Engineer: What surface does this antibody Fv cover on its target, a CDGSH iron-sulfur domain-containing protein?

Target: MTDEVIIQYRKNGPYIVKGPAKLVDYEGNEYPITGTVALCRCGGSGNKPFCDGTHRRNGFQAEETLAGRTSQTRPTT

Starting design: VH: QVQLQESGPGLVKPSETLSLTCTVSGFSVSSDAHHWVRQAPGKGLEWLGVITPKGGTEYNTPFTSRLTISVDTSKNQFSLKLSSVTAADTAVYYCARLDKEGNVHWGQGTLVTVSS VL: EIVLTQSPDFQSVTPKEKVTITCRASQSVVNVLHWYQQKPDQSPKLLIKHASTLASGIPSRFSGSGSGTDFTLTINSLEAEDAATYYCQQDYIDPITFGQGTKLEIK

This is the structural model for those sequences.
């Protein structure tokens, strides 16, 4: 495994963080990520910040890729 | 009452495409996520993939090159196509609907045998 | 992918006994772990969602516990109709995976 931290967002789904990393809340509490963790992107999880599968049920859609971000300073709507 | 029903050929030849349809009644196919799951004879459950209300699909890793899940809203159906089948694809195929409360509604299942 | 390993694979039990089935995940699934019952020649049926929440219409003798990597399904006072194969399932991290199953037989 590499030392690189990867944050991959799924098409229509959560952010996937592949450690090693630390997840830190606004009070400074830490959750170590030594493997893979799925974080809520849809806003609907009943167990935030973690994904709970709600994105599959609530019709969440987010299909943007980073390709447009390498050629512009602001996204085109 | 009965909300999901699988249909399709029960026998498929090796190397051909397995094609199944799940007809949804009582609810719009576009309102919930819909899954395909299979079970080889005497074996456990294997998830194949899902199509979400907005049409997004996710497939189990071994199937990403061979599996397509699609929806036909005009017929209130969703479908599975699995290409290049072998005897290892012989199984009971289930369709299932995941509702917004997190409940799962299963079809009866249909046996598909891959044999020459 | 997340591998779910159930224990035991098979158990023969006497009616009215308490039965415990375990599911161990290869990495944390937080609480995104569900339990299914499958009776012979029937479709699977959801019993427990998100580790501990009883699904609609499921008798209260079924319960679930655990978080992270270690999960337990408990059947308190087993009934004859509980003879079935039980599966855990996670949908925290793709792909969705099932445990290998635990078959319960009633004496």
């Amino acid at each position: 495994m590499t030392d690189e931290v990867i944050i991959q967002y799924r098409k229509n789904g959560p952010y996937i963080v592949k450690g090693p990393a630390k997840l830190v809340d606004y009070e400074g509490n830490e959750y170590p990520i030594t493997g893979t963790v799925a974080l809520c992107r849809c806003g609907g999880s009943g167990n935030k910040p973690f994904c709970d599968g709600t994105h599959r049920r609530n019709g969440f859609q987010a299909e943007e890729t980073l390709a447009g971000r390498t050629s512009q300073t602001r996204p085109t709507t | 009452q009965v909300q999901l029903q699988e249909s399709g050929p029960g026998l498929v030849k090796p190397s051909e495409t397995l094609s199944l349809t799940c007809t949804v009644s009582g609810f719009s196919v576009s309102s919930d996520a819909h899954h395909w799951v299979r079970q080889a004879p005497g074996k456990g459950l294997e998830w194949l993939g899902v199509i979400t209300p907005k049409g997004g699909t996710e497939y189990n890793t071994p199937f990403t090159s061979r599996l397509t899940i699609s929806v036909d809203t005009s017929k209130n159906q969703f479908s599975l196509k699995l290409s290049s089948v072998t005897a290892a694809d012989t199984a009971v195929y289930y369709c299932a609907r995941l509702d917004k409360e997190g409940n799962v509604h299963w079809g009866q299942g249909t046996l598909v045998t891959v044999s020459s | 992918e997340i591998v779910l390993t159930q224990s035991p694979d098979f158990q023969s039990v006497t009616p009215k006994e308490k039965v415990t089935i375990t599911c161990r995940a290869s990495q944390s699934v937080v609480n995104v772990l569900h339990w299914y019952q499958q009776k012979p020649d029937q479709s699977p049926k959801l019993l427990i969602k998100h580790a501990s929440t009883l699904a609609s219409g499921i008798p209260s003798r079924f319960s679930g516990s655990g978080s992270g990597t270690d999960f337990t399904l408990t059947i308190n006072s087993l009934e004859a109709e509980d003879a079935a194969t039980y599966y855990c399932q996670q949908d925290y991290i793709d792909p969705i995976t099932f445990g290998q199953g635990t078959k319960l037989e009633i004496k």

Analyst: It covers target helix residues R56 to N58, neighboring loops including F50 to G53, and strand residues such as R10 and T36 to A38. All structures and binding changes here are computed predictions, not observations. Numbering is sequential along each chain, and antibody residues are marked heavy or light. Each mutant builds on and is compared with the reference, the best design so far.

Engineer: What does heavy L98D do in CDR-H3?

Analyst: It is expected to enhance affinity, and this mutant becomes the reference. Leucine rests against target R57; aspartate keeps that contact and adds a salt bridge. Light D91 also pairs with R57, so charge complementarity probably outweighs the backbone hydrogen bonds lost elsewhere.

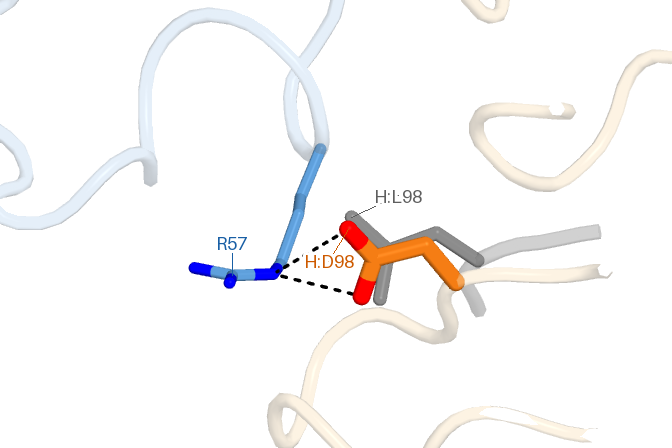
Heavy L98D beside target R57, with the old side chain gray, the new one orange and target residues blue. Throughout, dashed lines are the polar contacts of just the one model drawn; the discussion ignores those that don't recur across predictions.

Engineer: And heavy E58R, in CDR-H2?

Analyst: It is predicted to weaken binding greatly. Glutamate forms salt bridges with target R10 and R56, which would likely repel an arginine. No reliable binding arrangement emerges.

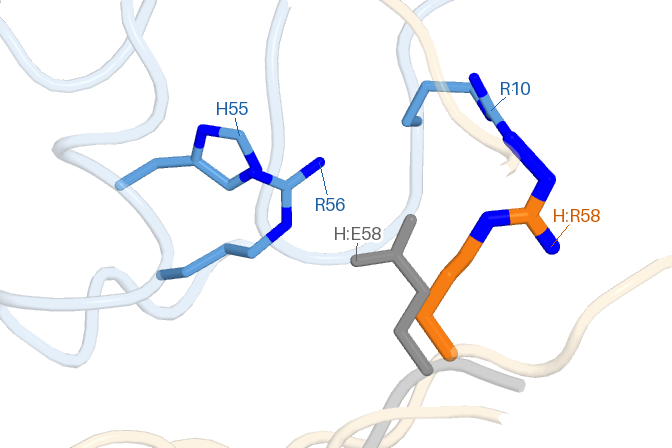
Heavy E58R with target R10, H55 and R56.

Engineer: What about heavy K54Y, E58K and D98K with light Q27N?

Analyst: That set is predicted to be highly damaging. In the reference, heavy K54 meets target G59 and Q61, and light Q27 hydrogen-bonds to the target T36 backbone. The mutant's placement is uncertain. Lysines replacing acids that face target arginines are plausible culprits, though no swap is isolated.

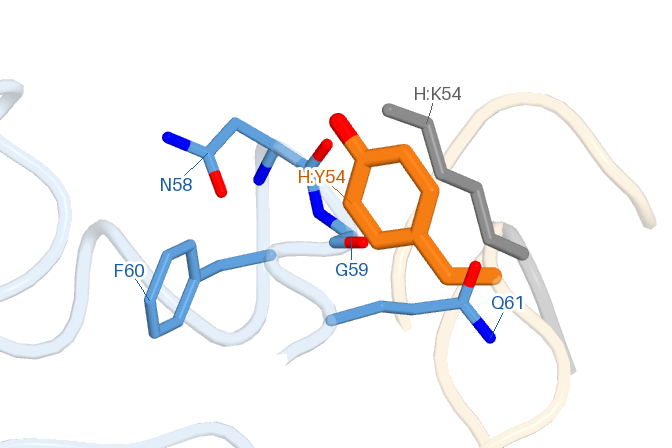
Heavy K54Y, overlaid on the reference pose, near target N58 to Q61.

Engineer: How does heavy V50D fare in CDR-H2?

Analyst: It is expected to reduce affinity sharply. Valine lies against target R56. Aspartate makes a salt bridge there, but heavy E58 loses its own to R56. The new acid may simply displace an existing partner while being costly to bury.

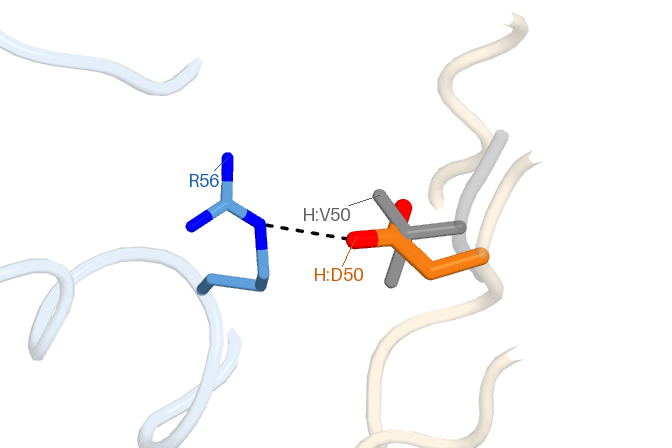
Heavy V50D next to target R56.

Engineer: Suppose heavy H35D joins light N31H, D91W and I96D?

Analyst: The combination is predicted to be very harmful. Originally, light D91 pairs with target R56 and R57, light I96 and, marginally, heavy H35 touch R56, and light N31 hydrogen-bonds to target N47. Added bulk and charge may disrupt the fit around R56, but there is no dependable structure to show it.

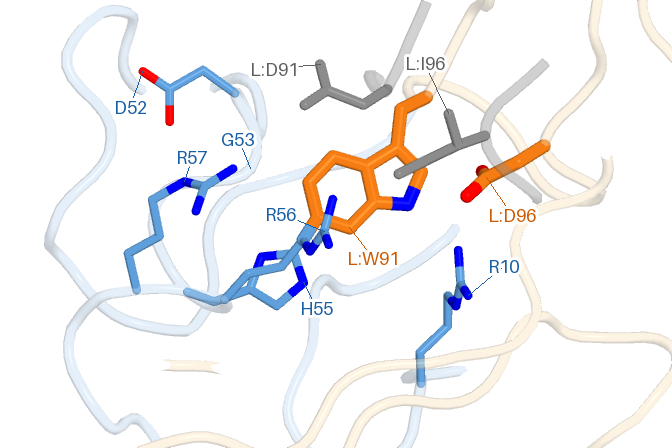
Light D91W and I96D amid target R10, D52, R56 and R57.

Engineer: What happens with heavy D98W?

Analyst: Binding is predicted to weaken. Tryptophan still leans on target R57 but cannot form aspartate's salt bridge. The light chain gains contacts with target A38, D52 and R56, apparently too little to replace the charge pair.

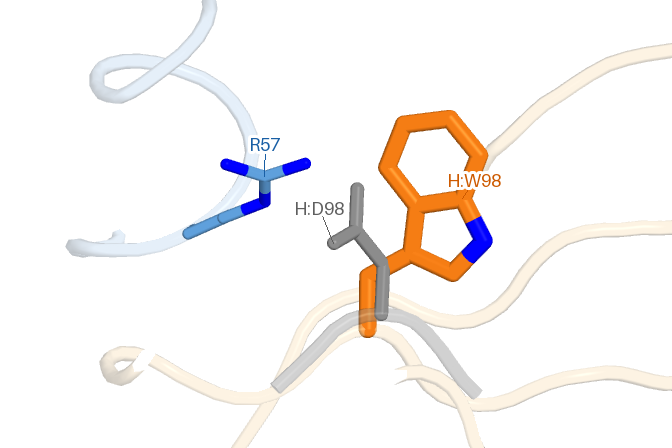
Heavy D98W alongside target R57.

Engineer: And light Y92V, in CDR-L3?

Analyst: This swap is predicted to be deleterious. Tyrosine spans target V37, A38, F50 and C51 and hydrogen-bonds to the A38 backbone. Valine retains only C51, suggesting that this patch needs a longer reach.

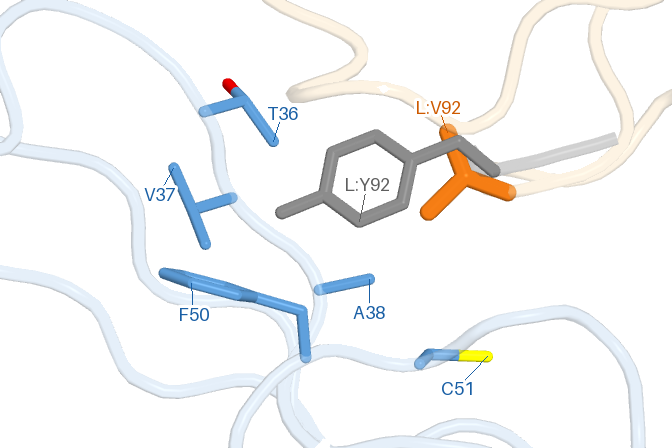
Light Y92V with target T36 to A38, F50 and C51.

Engineer: What about pairing heavy D98Y with light D91N?

Analyst: Together they are expected to reduce affinity severely. Both aspartates form salt bridges with target R57, and light D91 also engages R56. Neutral replacements would leave R57 without those partners, which may be why the model finds no convincing complex.

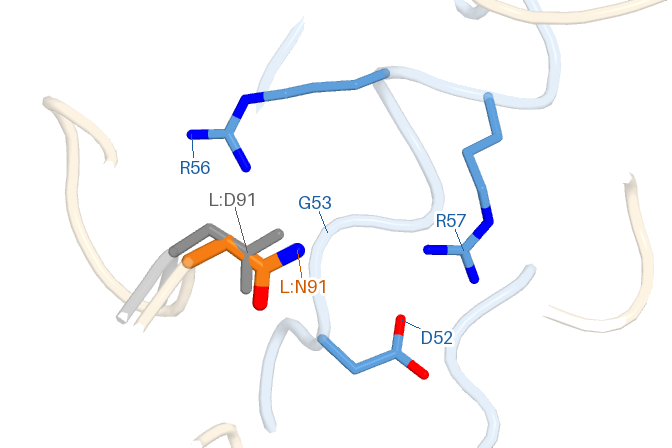
Light D91N near target D52, G53, R56 and R57.

Engineer: How about heavy D98T with light V30R, in CDR-L1?

Analyst: The pair is predicted to be harmful. The antibody sits differently: threonine makes no lasting contact where aspartate holds target R57, and arginine trades valine's contact with target F50 for a salt bridge to target E4. That new pairing does not seem to cover the losses.

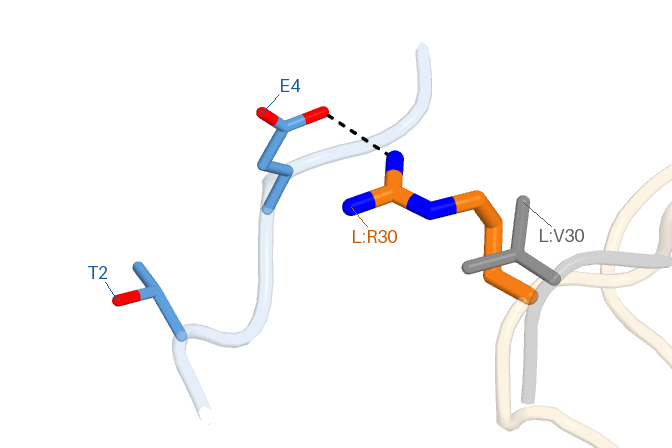
Light V30R near target T2 and E4, with the old binder overlaid on the new pose.

Engineer: What does heavy A33E do in CDR-H1?

Analyst: It is predicted to be strongly deleterious. Alanine nestles against target R56, whereas the mutant cannot be placed reliably. Glutamate is probably too large for this spot, despite its complementary charge.

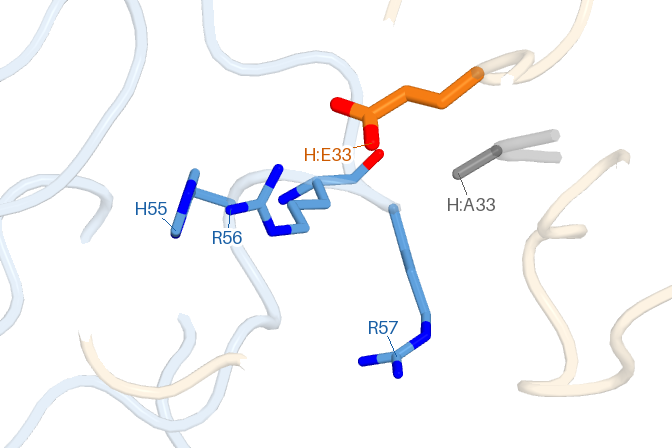
Heavy A33E beside target H55, R56 and R57.

Engineer: And heavy V50T, T52L and G102S with light Q27Y?

Analyst: These are predicted to weaken binding substantially. In the reference, heavy V50 and T52 touch target R56, heavy G102 grazes R57, and light Q27 bonds to T36. Reshaping the surroundings of R56 could be responsible, but the mutant's geometry is too uncertain to say.

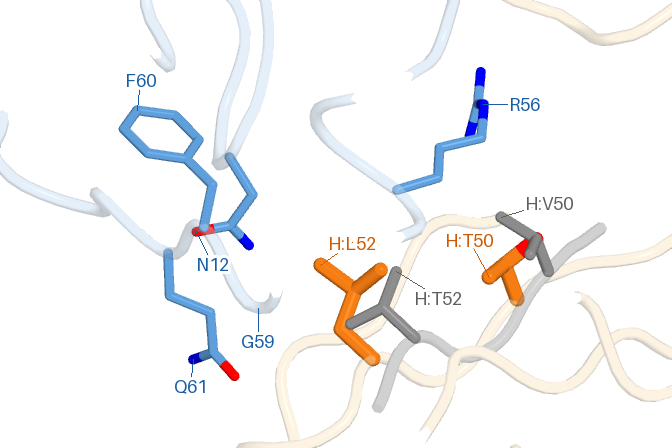
Heavy T52L and V50T with target N12, R56 and G59 to Q61.

Engineer: What comes of heavy P53S, D98L and K100Y plus light V30F?

Analyst: The mutant is predicted to be severely damaging to affinity. It removes the heavy D98 acid facing target R57. It also alters heavy P53, against R57 and G59, heavy K100, at the fringe of R57, and light V30, against target F50. With no trustworthy pose, the blame cannot be divided.

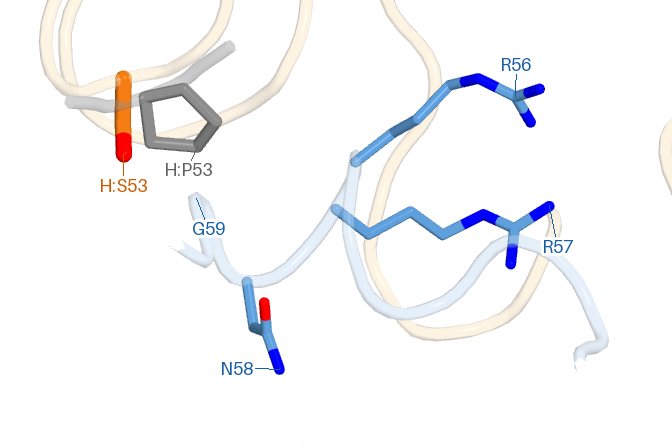
Heavy P53S, overlaid on the reference pose, by target R56 to G59.

Engineer: How does light Y92I compare?

Analyst: It is expected to reduce affinity. Isoleucine reaches target A38 and C51 but loses V37, F50 and the backbone hydrogen bond, while heavy E58 lets go of target R56. As with valine, hydrophobicity alone seems insufficient.

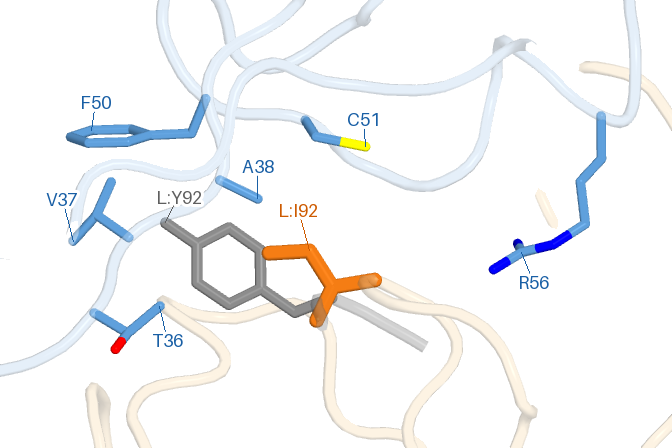
Light Y92I among target T36 to A38, F50, C51 and R56.

Engineer: What about heavy P53S with light V30F, Y92L and D94E?

Analyst: This group is predicted to be highly deleterious. Besides changing the residues against target G59 and F50, it removes the tyrosine bonded to A38 and lengthens the acid paired with R10 and R56. The new contacts are unresolved, though the single swaps at light Y92 suggest that its loss contributes.

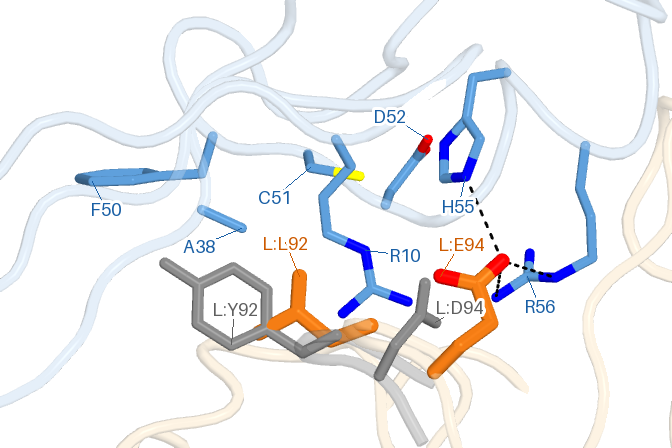
Light Y92L and D94E with target R10, A38, F50, C51 and R56.

Engineer: And heavy G56S in CDR-H2 with light D94G in CDR-L3?

Analyst: They are predicted to be beneficial, and both enter the reference. Heavy G56 only skims target N12, while serine hydrogen-bonds to target Q61. Light G94 gives up aspartate's salt bridges with target R10 and R56 but bonds to R10 through its backbone. Light D91 also loses its R56 bridge. The new hydrogen bonds may compensate, though neither swap can be credited alone.

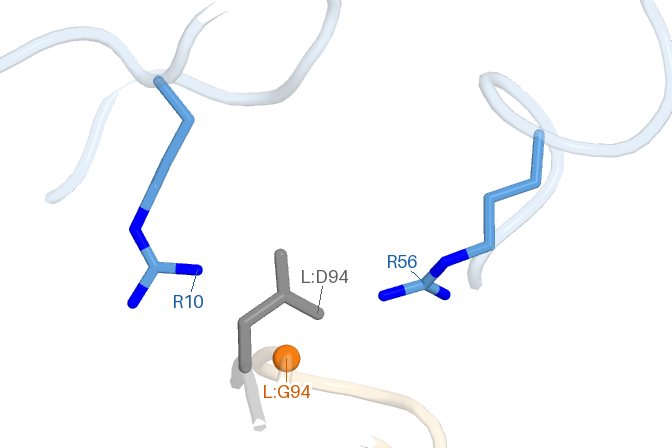
Light D94G beside target R10 and R56.

Engineer: What follows from heavy E101G with light Q27L, N31S and A55Q?

Analyst: Binding is predicted to strengthen, so this mutant becomes the reference. In CDR-L1, light L27 rests on target T36 in place of glutamine's hydrogen bond, and light S31 merely brushes target N47, to which asparagine bonds. The other positions have no stable target contact before or after, and light K49 now sits near the like charge of target R57. These contacts do not explain the gain.

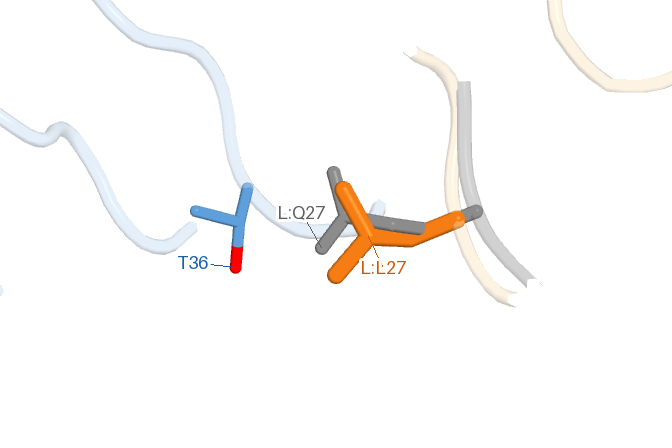
Light Q27L next to target T36.

Engineer: How about heavy K100Y with light I93V, G94W and I96Y?

Analyst: They are expected to reduce affinity greatly. In the reference, light I93 touches target I16 and A38, light G94 bonds to R10, light I96 meets R56, and heavy K100 grazes R57. Large aromatics may overcrowd CDR-L3, although the model settles on no clear arrangement.

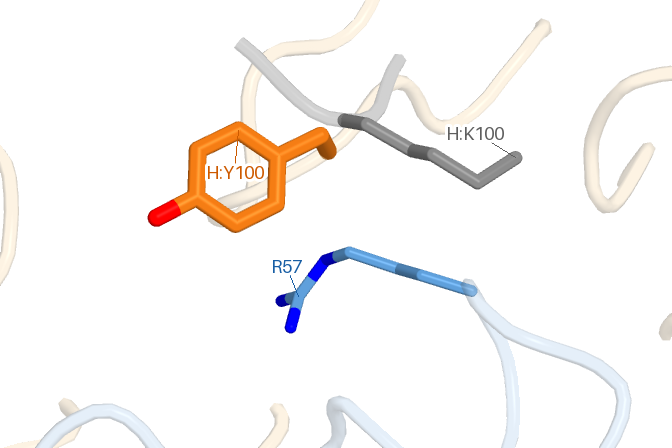
Heavy K100Y, overlaid on the reference pose, near target R57.

Engineer: And heavy K54E with light Y92W?

Analyst: That pairing is predicted to be very damaging. Lysine lies along target G59 and Q61, with a backbone hydrogen bond to Q61, while tyrosine covers V37, A38 and C51. Charge reversal, the larger ring or both could spoil the fit; the mutant's contacts remain unclear.

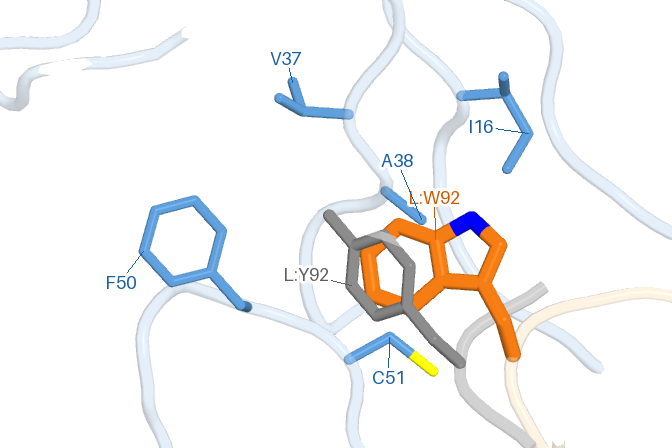
Light Y92W with target I16, V37, A38, F50 and C51.

Engineer: Which design is best overall?

Analyst: The one carrying heavy G56S, L98D and E101G with light Q27L, N31S, A55Q and D94G. It is predicted to bind far better than the start, with moderate confidence in its interface.

Final design: VH: QVQLQESGPGLVKPSETLSLTCTVSGFSVSSDAHHWVRQAPGKGLEWLGVITPKGSTEYNTPFTSRLTISVDTSKNQFSLKLSSVTAADTAVYYCARDDKGGNVHWGQGTLVTVSS VL: EIVLTQSPDFQSVTPKEKVTITCRASLSVVSVLHWYQQKPDQSPKLLIKHASTLQSGIPSRFSGSGSGTDFTLTINSLEAEDAATYYCQQDYIGPITFGQGTKLEIK

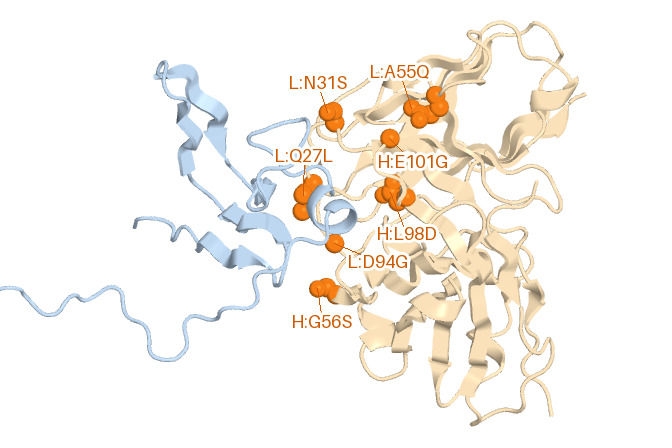
The final complex, with the target pale blue, the binder pale orange and side chains that differ from the start as orange spheres.

Engineer: So what does this target want from a binder?

Analyst: The predictions favor acids at particular places around its arginines: heavy D98 and light D91 facing target R57, and heavy E58 facing R56. Single swaps support both heavy positions. They also favor tyrosine at light 92, covering target V37, A38 and C51 and bonding to the A38 backbone. Serine at heavy 56, glycine at light 94 and leucine at light 27 are supported only in combinations.

They disfavor a positive charge at heavy 58, losing the acid at heavy 98, and smaller aliphatic residues at light 92. Extra acids near target R56 are no general remedy: at heavy 33 and 50, compact, nonpolar alanine and valine are predicted to bind far better.